How does a small helical protein grip a surface that is partly greasy, partly charged and partly bare backbone? Nonpolar side chains must fit closely, and polar groups must find partners to replace the water they give up. That is the problem on HmoB, a bacterial heme-degrading monooxygenase, and our binder is a 90-residue minibinder. Every structure and every change in binding discussed here is computed, not measured.

The target sequence: MIVAMNCITVPENQVEEFERRFLQRERLLAKAPGFLRFDLLRRGRAGDYVVLTYWRSESDFRSWVKSDLFKRAHAREAERPLGGHSELRLYEVIDSESAAGSSFAALSPDDEHALGEALAN

The starting binder: SASDEELAEAIREARASLDELRELKRAVDAGDEDRAAEFNMQGMFYRLVRYKIILEDMERESDSAEVQELRSLFEEAEELYEDLKERAAQ

Predicted starting complex, target first:
């Protein structure tokens, strides 16, 4: 399981518009094979954001990036420019923990099996 | 073949993105803030991520002139993007 971390910097005078566009985006990511989870994180009001996407494998993430769905998601959502920039890092998940009954527990293949049994009761 | 068509399309798309980055650089160099604001660095970033992945996959299979061309286009585009990103952070 991997996490793609996209660190986004947005000018302070554009943070409300950035958040509005992001929340109103077409939800194409959920259609991607191997996609597990998405989080949009904000650090105060300084224009610092992190987008975390969780994938069953790096191969699944790479297939998403090469897909027509990826092209469509970013071509349309970026039609009216905002200032700012991004940086991307990939991480392998080497440990994970979740509260009992949480959907977040599906972040590890081994944990997915164990959690699925716990939730079935 | 389908692989050759994918590579040719990637090269055309990379050239278009590089031309867009060059236009942005010209606007920034000229101090033309209104023109520079018409460009979307987020969209440019996502396309660079895509080209890097396509290029890496193609390089595992071939060192053809077309793959080398895509590598050259990507390296120039990445350099321009990083320069423009650093200037925007000032």

The binder's third helix lies between a helical stretch of the target, R62 to E77, and a strand, H85 to L88. Each trial mutates the binder and is compared with the baseline, the best design so far.

Trial 1. Binder Y46 hydrogen-bonds to target N6 and rests against F70 and H74, while I54 touches target K66 and E56 pairs with target R62. Do Y46F, I54Q and E56D improve or worsen binding?

Result: They are predicted to worsen it. Q54 and D56 keep their partners, but F46 has no hydroxyl for N6, and binder Y81 loses a bond to the target strand. The missing hydroxyl is a plausible cause.

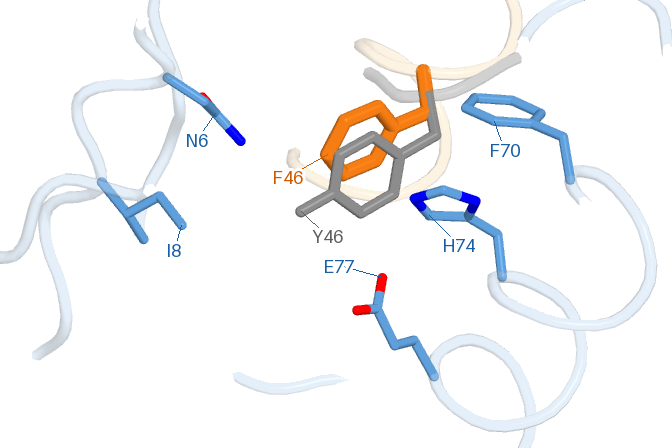
Y46F near target N6, F70 and H74, with the old side chain gray, the new one orange and target residues blue. Only one of the repeated predictions is pictured each time, with dashes for its possible hydrogen bonds; the text goes by what most predictions agree on, which may be fewer bonds.

Trial 2. Binder Q42 bonds to target H85 and S86, and F45 covers target S86, E87 and L88. R50 bonds to the target backbone at V65 and K66, and R60 sits near the target's like-charged R62. What is your estimate for Q42N, F45L, R50Y and R60Y?

Result: They likely impair binding. N42 still bonds to the strand, but L45 falls short of L88, and Y50 makes no backbone bonds. Moving Y60 out of contact apparently cannot compensate.

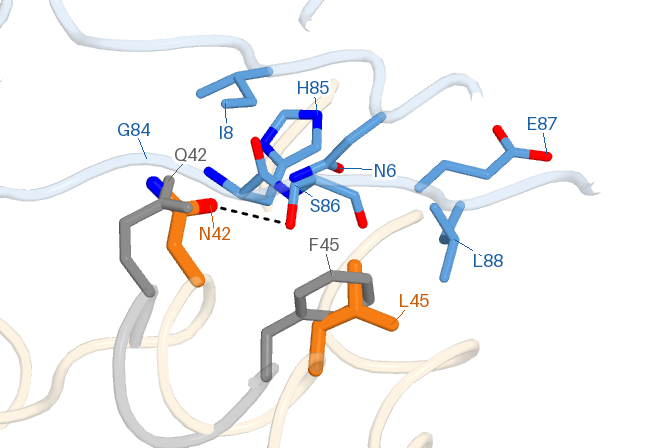
Q42N and F45L beside target H85, S86, E87 and L88.

Trial 3. Binder F45 and Y46 lie against the target's strand and helix respectively, and A88 grazes target H85. Where would you sort F45N, Y46Q and A88Q: stronger, weaker or no change?

Result: A weaker binder, by prediction. N45 bonds to target S86, Q46 bonds to H74 and E77, and Q88 meets G84. These gains probably do not repay the loss of aromatic contact with target L88 and F70.

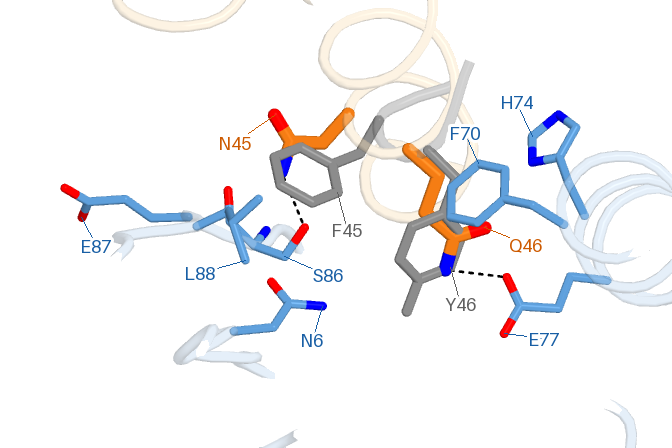
Y46Q and F45N among target F70, H74, E77, S86 and L88.

Trial 4. Binder F39 brushes target P81, I53 nestles among target R62, V65 and K66, and Y81 bonds to the backbone of target S86. Does the F39Y, I53R, Y81E variant gain or lose affinity?

Result: It is predicted to lose a great deal. The complex cannot be modelled reliably, so there are no new contacts to read. A long, positive arginine between target R62 and K66 is one suspect.

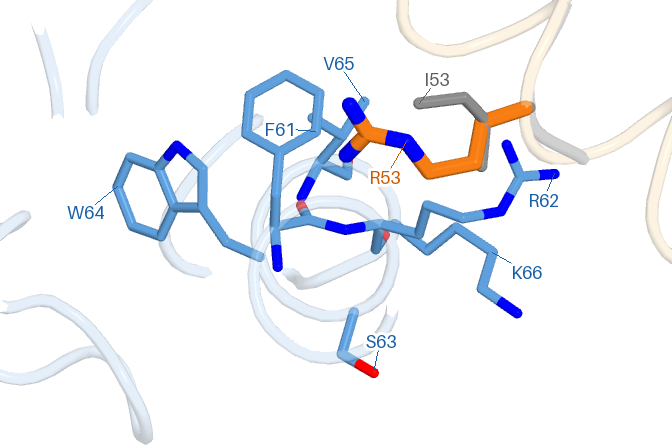
I53R, with the variant laid onto the earlier design's pose, near target R62, V65 and K66.

Trial 5. N40, in a binder loop, leans on target P81. Is N40S a stronger or weaker binder than the baseline?

Result: Stronger, as modelled, and it becomes the baseline. Serine keeps P81 and also touches and hydrogen-bonds to target E77, while binder K85 gains a salt bridge to target E87. The shorter side chain seems to let the loop settle against the target.

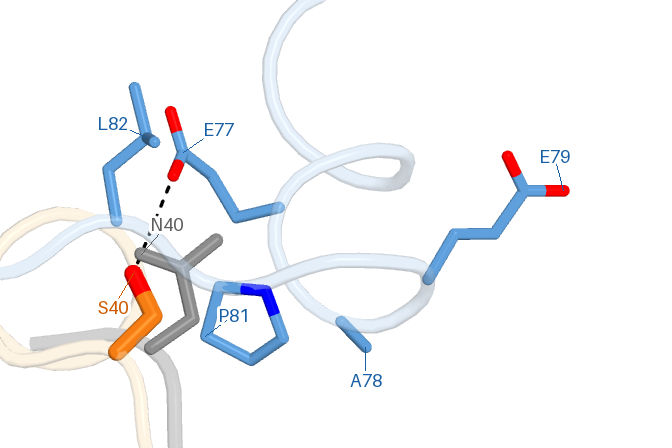
N40S beside target E77 and P81.

Trial 6. Binder A37 skims target P81, I53 sits against target R62, V65 and K66, and K85 touches target H85 and pairs with E87. Will A37K, I53L and K85E help or hurt?

Result: They are expected to hurt. K37 stays marginal and L53 keeps the same neighbours, but E85 gives up the salt bridge and puts an acid near the target's acidic E87. Binder R50 and Y81 each lose a contact too, so the blame may be shared.

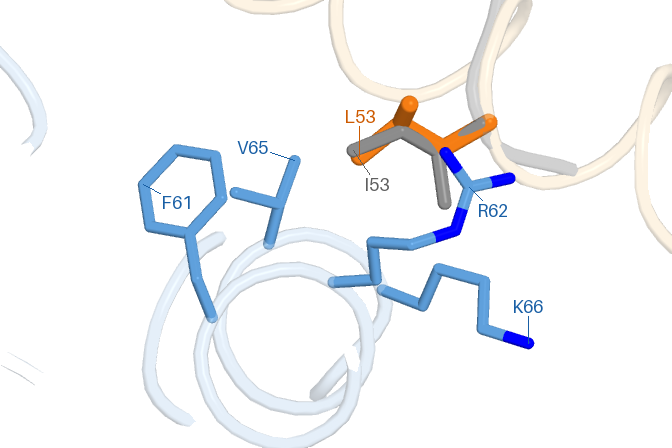
I53L among target F61, R62, V65 and K66.

Trial 7. Binder E9 has no lasting partner, A37 is at the fringe by target P81, and I53 lies on target V65 and its neighbours. How would you expect E9Y, A37L and I53M to affect binding?

Result: They likely impair it severely. Y9 bonds to target K71, L37 stays marginal, and M53 reaches target F61, while the K85 salt bridge disappears. The contacts do not explain so large a drop, though methionine may be too long here.

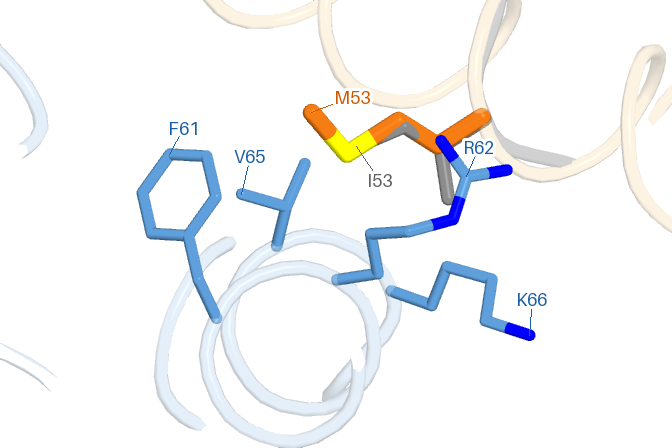
I53M near target F61, R62, V65 and K66.

Trial 8. Binder A37 and A88 hardly reach target P81 and H85, whereas F45 spans target S86 to L88. Which bin takes A37F, F45Q and A88R: stronger, weaker or unchanged?

Result: Weaker, in the prediction. F37 and R88 find no steady partner. Q45 bonds to target N6 and S86 but leaves E87 and L88, again suggesting that hydrogen bonds are a poor substitute for this ring.

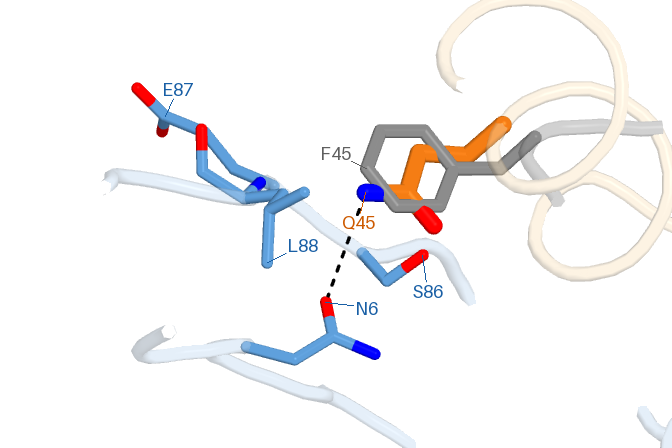
F45Q with target N6, S86, E87 and L88.

Trial 9. Binder V49 touches target L88, R50 bonds to the target backbone from V65 to S67, and Y81 bonds to that of S86. Do V49L, R50N and Y81F gain or lose affinity?

Result: Neither; predicted affinity is about the same, and the baseline stays. N50 keeps only the V65 bond, and F81 loses contact. L49 adds target V65, which may offset those losses, or the lost bonds may simply be worth little.

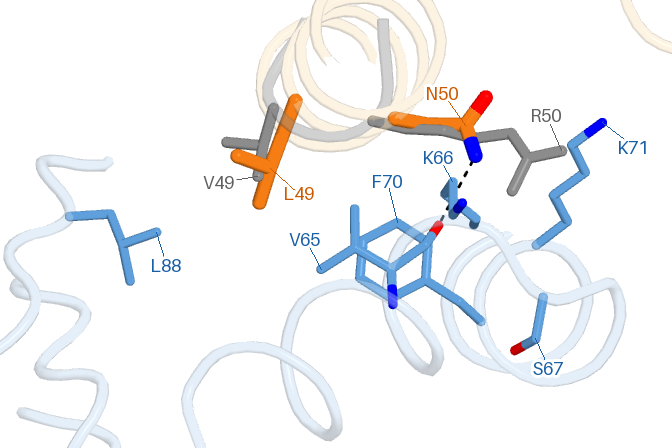
R50N and V49L near target V65, K66, S67 and L88.

Trial 10. Binder E9 is unengaged, Y46 bonds to target N6, and R50 and I53 both lie along target V65 and K66. Do E9F, Y46R, R50K and I53M make a stronger or weaker binder?

Result: Far weaker, by computation. F9 touches nothing steadily. R46 trades N6 for a salt bridge to target E77, K50 keeps only a contact with K66, and M53 again reaches F61. Lost hydrogen bonds and a longer residue 53 could both contribute.

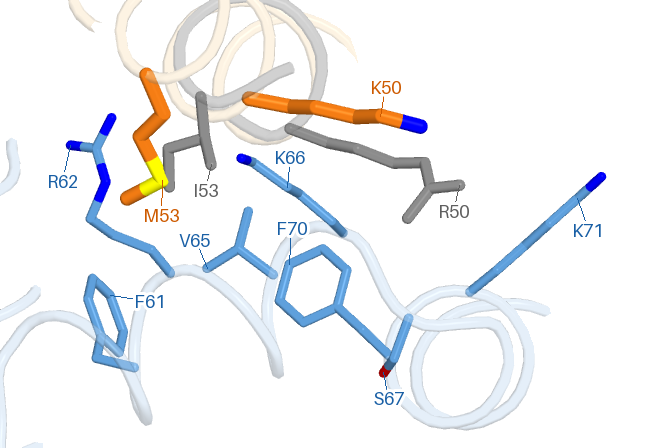
I53M and R50K along target F61, R62, V65, K66 and S67.

Trial 11. Binder F45 covers the target strand, I53 meets the target helix at V65, and K85 contacts target H85 and E87. Do F45H, I53H and K85T improve or worsen binding?

Result: They are predicted to worsen it greatly. H45 keeps its strand contacts and bonds to S86, H53 shifts from target K66 to F61, and T85 loses the salt bridge. Burying polar rings in place of nonpolar side chains is probably costly.

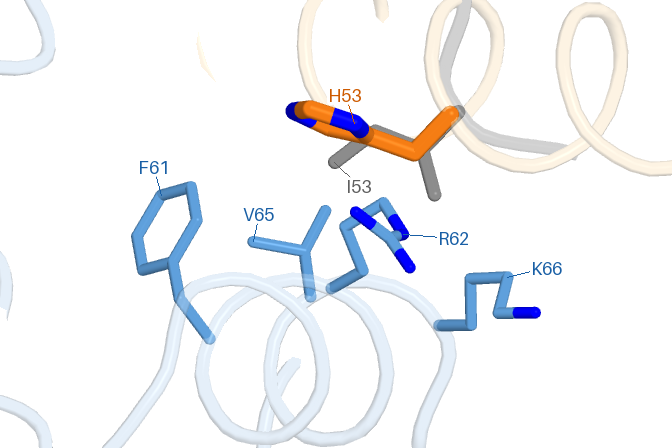
I53H beside target F61, R62, V65 and K66.

Trial 12. Binder Q42 and K85 both touch target H85, with K85 also bridging to E87, and I53 lies against target R62, V65 and K66. What do you estimate for Q42E, I53E and K85I?

Result: They likely impair binding sharply. E42 ends up against target E77, acid beside acid, which should repel. E53 pairs with R62, but binder D57 loses that same partner, and I85 keeps only H85.

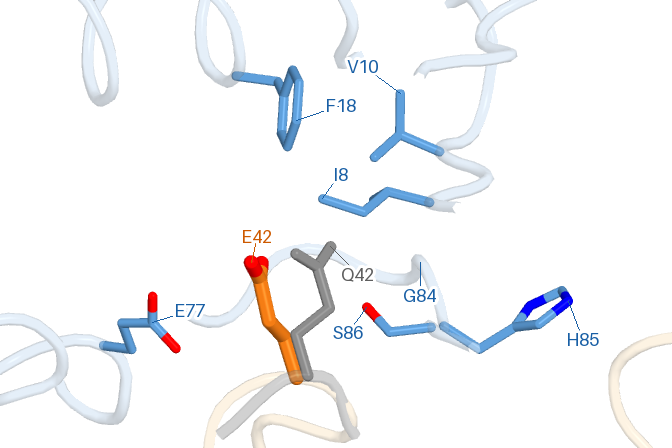
Q42E near target E77, G84, H85 and S86.

Trial 13. Binder E6 has no regular contact, E13 just reaches target K71, and E56 pairs with target R62. How would you sort E6D, E13I and E56V?

Result: As a predicted weaker binder. D6 and I13 make no lasting contact, and V56 only grazes R62. Removing acids that face the target's positive charges is the likely cost.

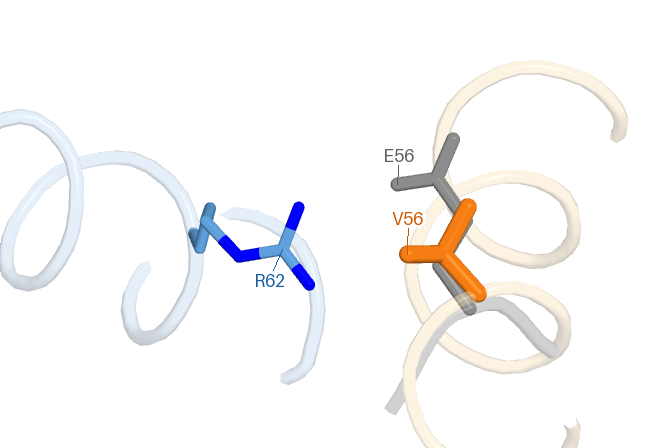
E56V opposite target R62.

Trial 14. Binder E9 is free, while S40 bonds to target E77, Y46 to target N6, and R50 to the backbone of the target helix. Does the E9Q, S40L, Y46H, R50Q variant gain or lose affinity?

Result: It loses heavily in the model. Q9 remains free, L40 leaves E77 and P81, H46 misses N6, and Q50 keeps only its V65 backbone bond. Several anchors seem to loosen together.

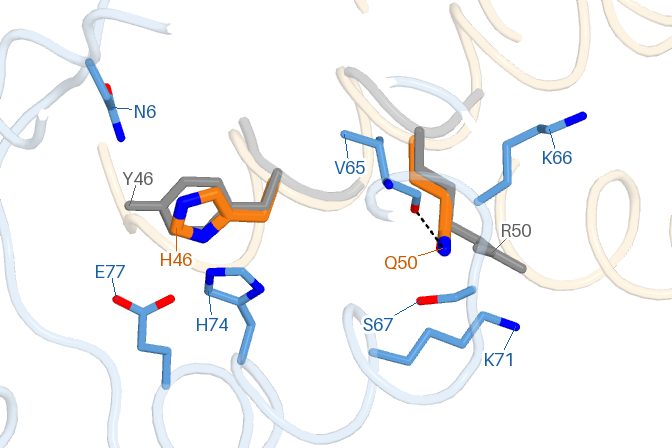
R50Q and Y46H with target N6, V65, K66, K71 and H74.

Trial 15. Binder D19 and A89 make no steady contact, and I53 sits among target R62, V65 and K66. Is the D19A, I53V, A89D variant stronger or weaker than the baseline?

Result: Stronger, by prediction, so all three mutations carry forward. V53 keeps its neighbours and adds a backbone hydrogen bond to R62, binder V49 now reaches V65, and D89 bonds to target H85. A19 stays out of contact. A smaller residue 53 may let the helices sit closer, though D89 could equally be responsible.

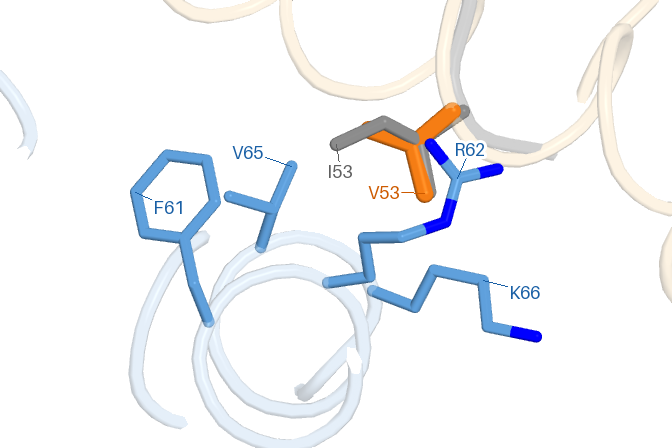
I53V among target F61, R62, V65 and K66.

Trial 16. Binder R47 and M58 have no steady target partner, R60 is near target R62, and K85 contacts target H85 and E87. Do R47K, M58A, R60A and K85A improve or worsen binding?

Result: They are predicted to improve it, giving a new baseline. K47, A58 and A60 make no steady contact, and A85 keeps H85 without the salt bridge. Binder S40 and Q42 gain bonds to the target backbone, while R50 loses one. Relieved repulsion at R62 and a closer fit at the strand may both help.

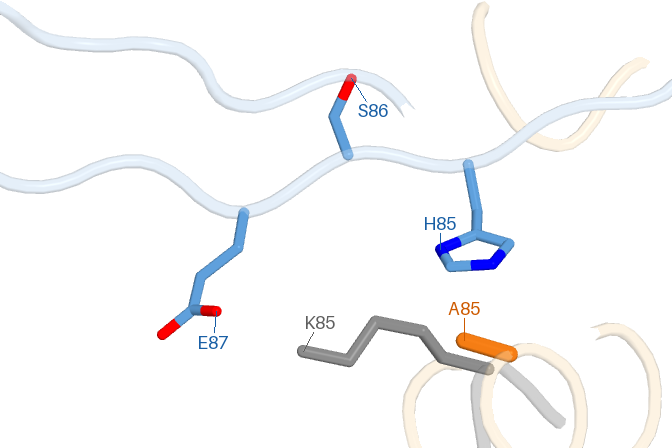
K85A beside target H85, S86 and E87.

Trial 17. In this baseline, binder E6 pairs with target K66, M41 touches target H85, and Y51 has no steady partner. Will E6Q, M41L and Y51F improve, impair or maintain binding?

Result: They likely improve it, and they join the baseline. Q6 swaps the salt bridge for a bond to the K66 backbone, L41 keeps H85, and F51 stays out of contact. Binder Q42 gains a backbone-to-backbone bond with target G84, and R50 regains S67, although S40 and Y81 each lose a contact. Better seating on the target backbone is a possible reason.

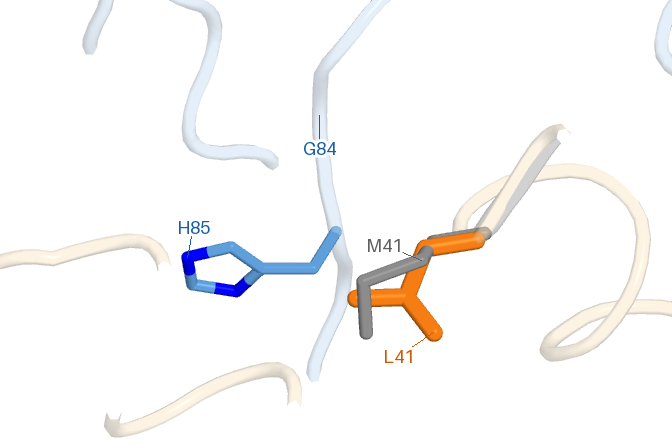
M41L next to target G84 and H85.

Trial 18. Binder F39 brushes target P81, Y46 bonds to target N6 amid F70, H74 and E77, and A85 touches target H85. Do F39W, Y46H and A85K belong under stronger, weaker or no change?

Result: Weaker, as computed. W39 stays peripheral, K85 restores the bridge to target E87, and H46 bonds to H74 and E77 instead of N6. Binder Q42 loses its bonds to G84 and H85. Every replacement of Y46 has lost N6, which suggests, without proving, that this bond matters.

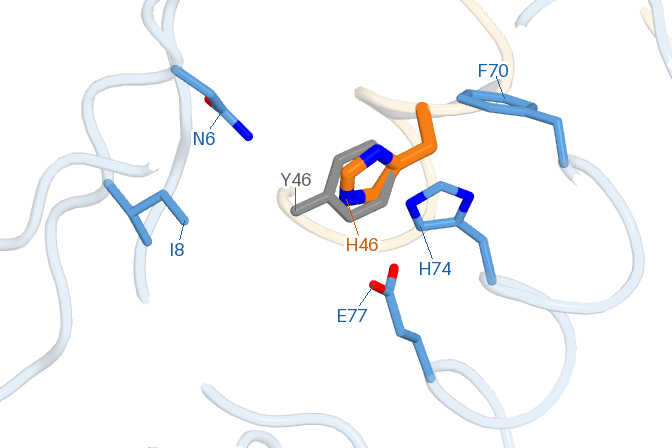
Y46H among target N6, F70, H74 and E77.

Trial 19. Binder F45 still lies across target S86, E87 and L88. Does F45L alone gain or lose affinity?

Result: It is predicted to lose affinity. Leucine misses L88, and binder Q42 loses its bonds to target G84, H85 and S86, gaining one to G83. This isolated mutation suggests that the ring both covers the strand and holds its neighbour in position.

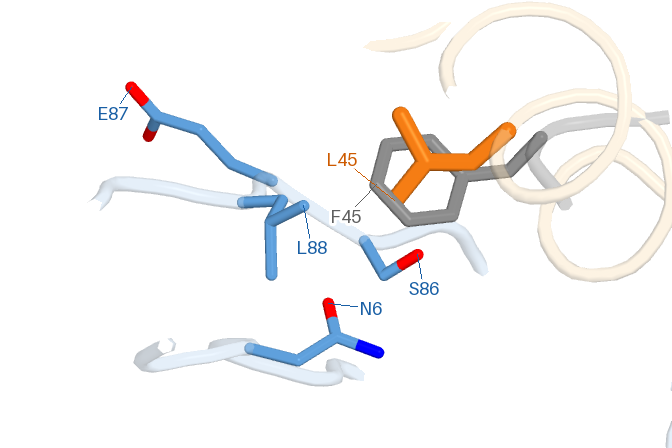
F45L against target S86, E87 and L88.

The best design is the baseline from trial 17. It carries E6Q, D19A, N40S, M41L, R47K, Y51F, I53V, M58A, R60A, K85A and A89D, has a confidently modelled interface, and is predicted to bind far better than the start.

Its sequence: SASDEQLAEAIREARASLAELRELKRAVDAGDEDRAAEFSLQGMFYKLVRFKVILEDAEAESDSAEVQELRSLFEEAEELYEDLAERADQ

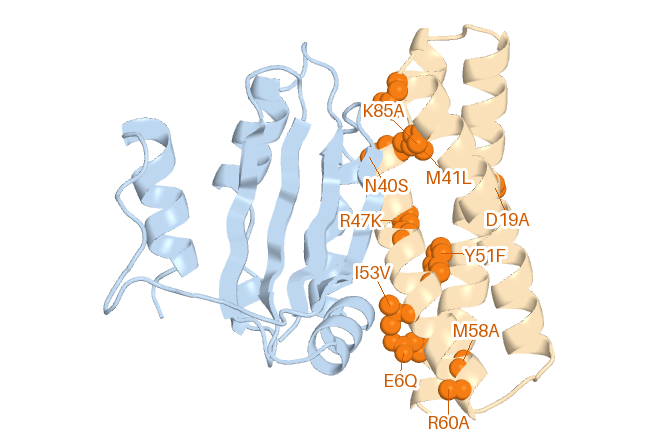
The final complex, with the target pale blue, the binder pale orange and side chains that differ from the start as orange spheres.

So what does this target want? The predictions favor an aromatic core on the binder's third helix: phenylalanine at 45 to reach target L88, and tyrosine at 46 to lie on target F70 and H74 while bonding to N6. They favor a small, branched, nonpolar residue at 53 against target V65, and serine at 40 beside target E77 and P81. Only the preferences at 40 and 45 rest on single mutations.

Around that core, they favor side chains that bond to the target backbone: glutamine at 42 along the strand and arginine at 50 along the helix, although asparagine at 50 is tolerated alongside V49L and Y81F. Acids at 56 and 57 suit target R62 and K66, and aspartate at 89 can reach target H85. Alanine suffices at 60 and 85.

The predictions argue against long, bulky or charged residues at 53, an acid at 42 near target E77, and trading either central aromatic ring for a polar side chain, even one that makes new hydrogen bonds.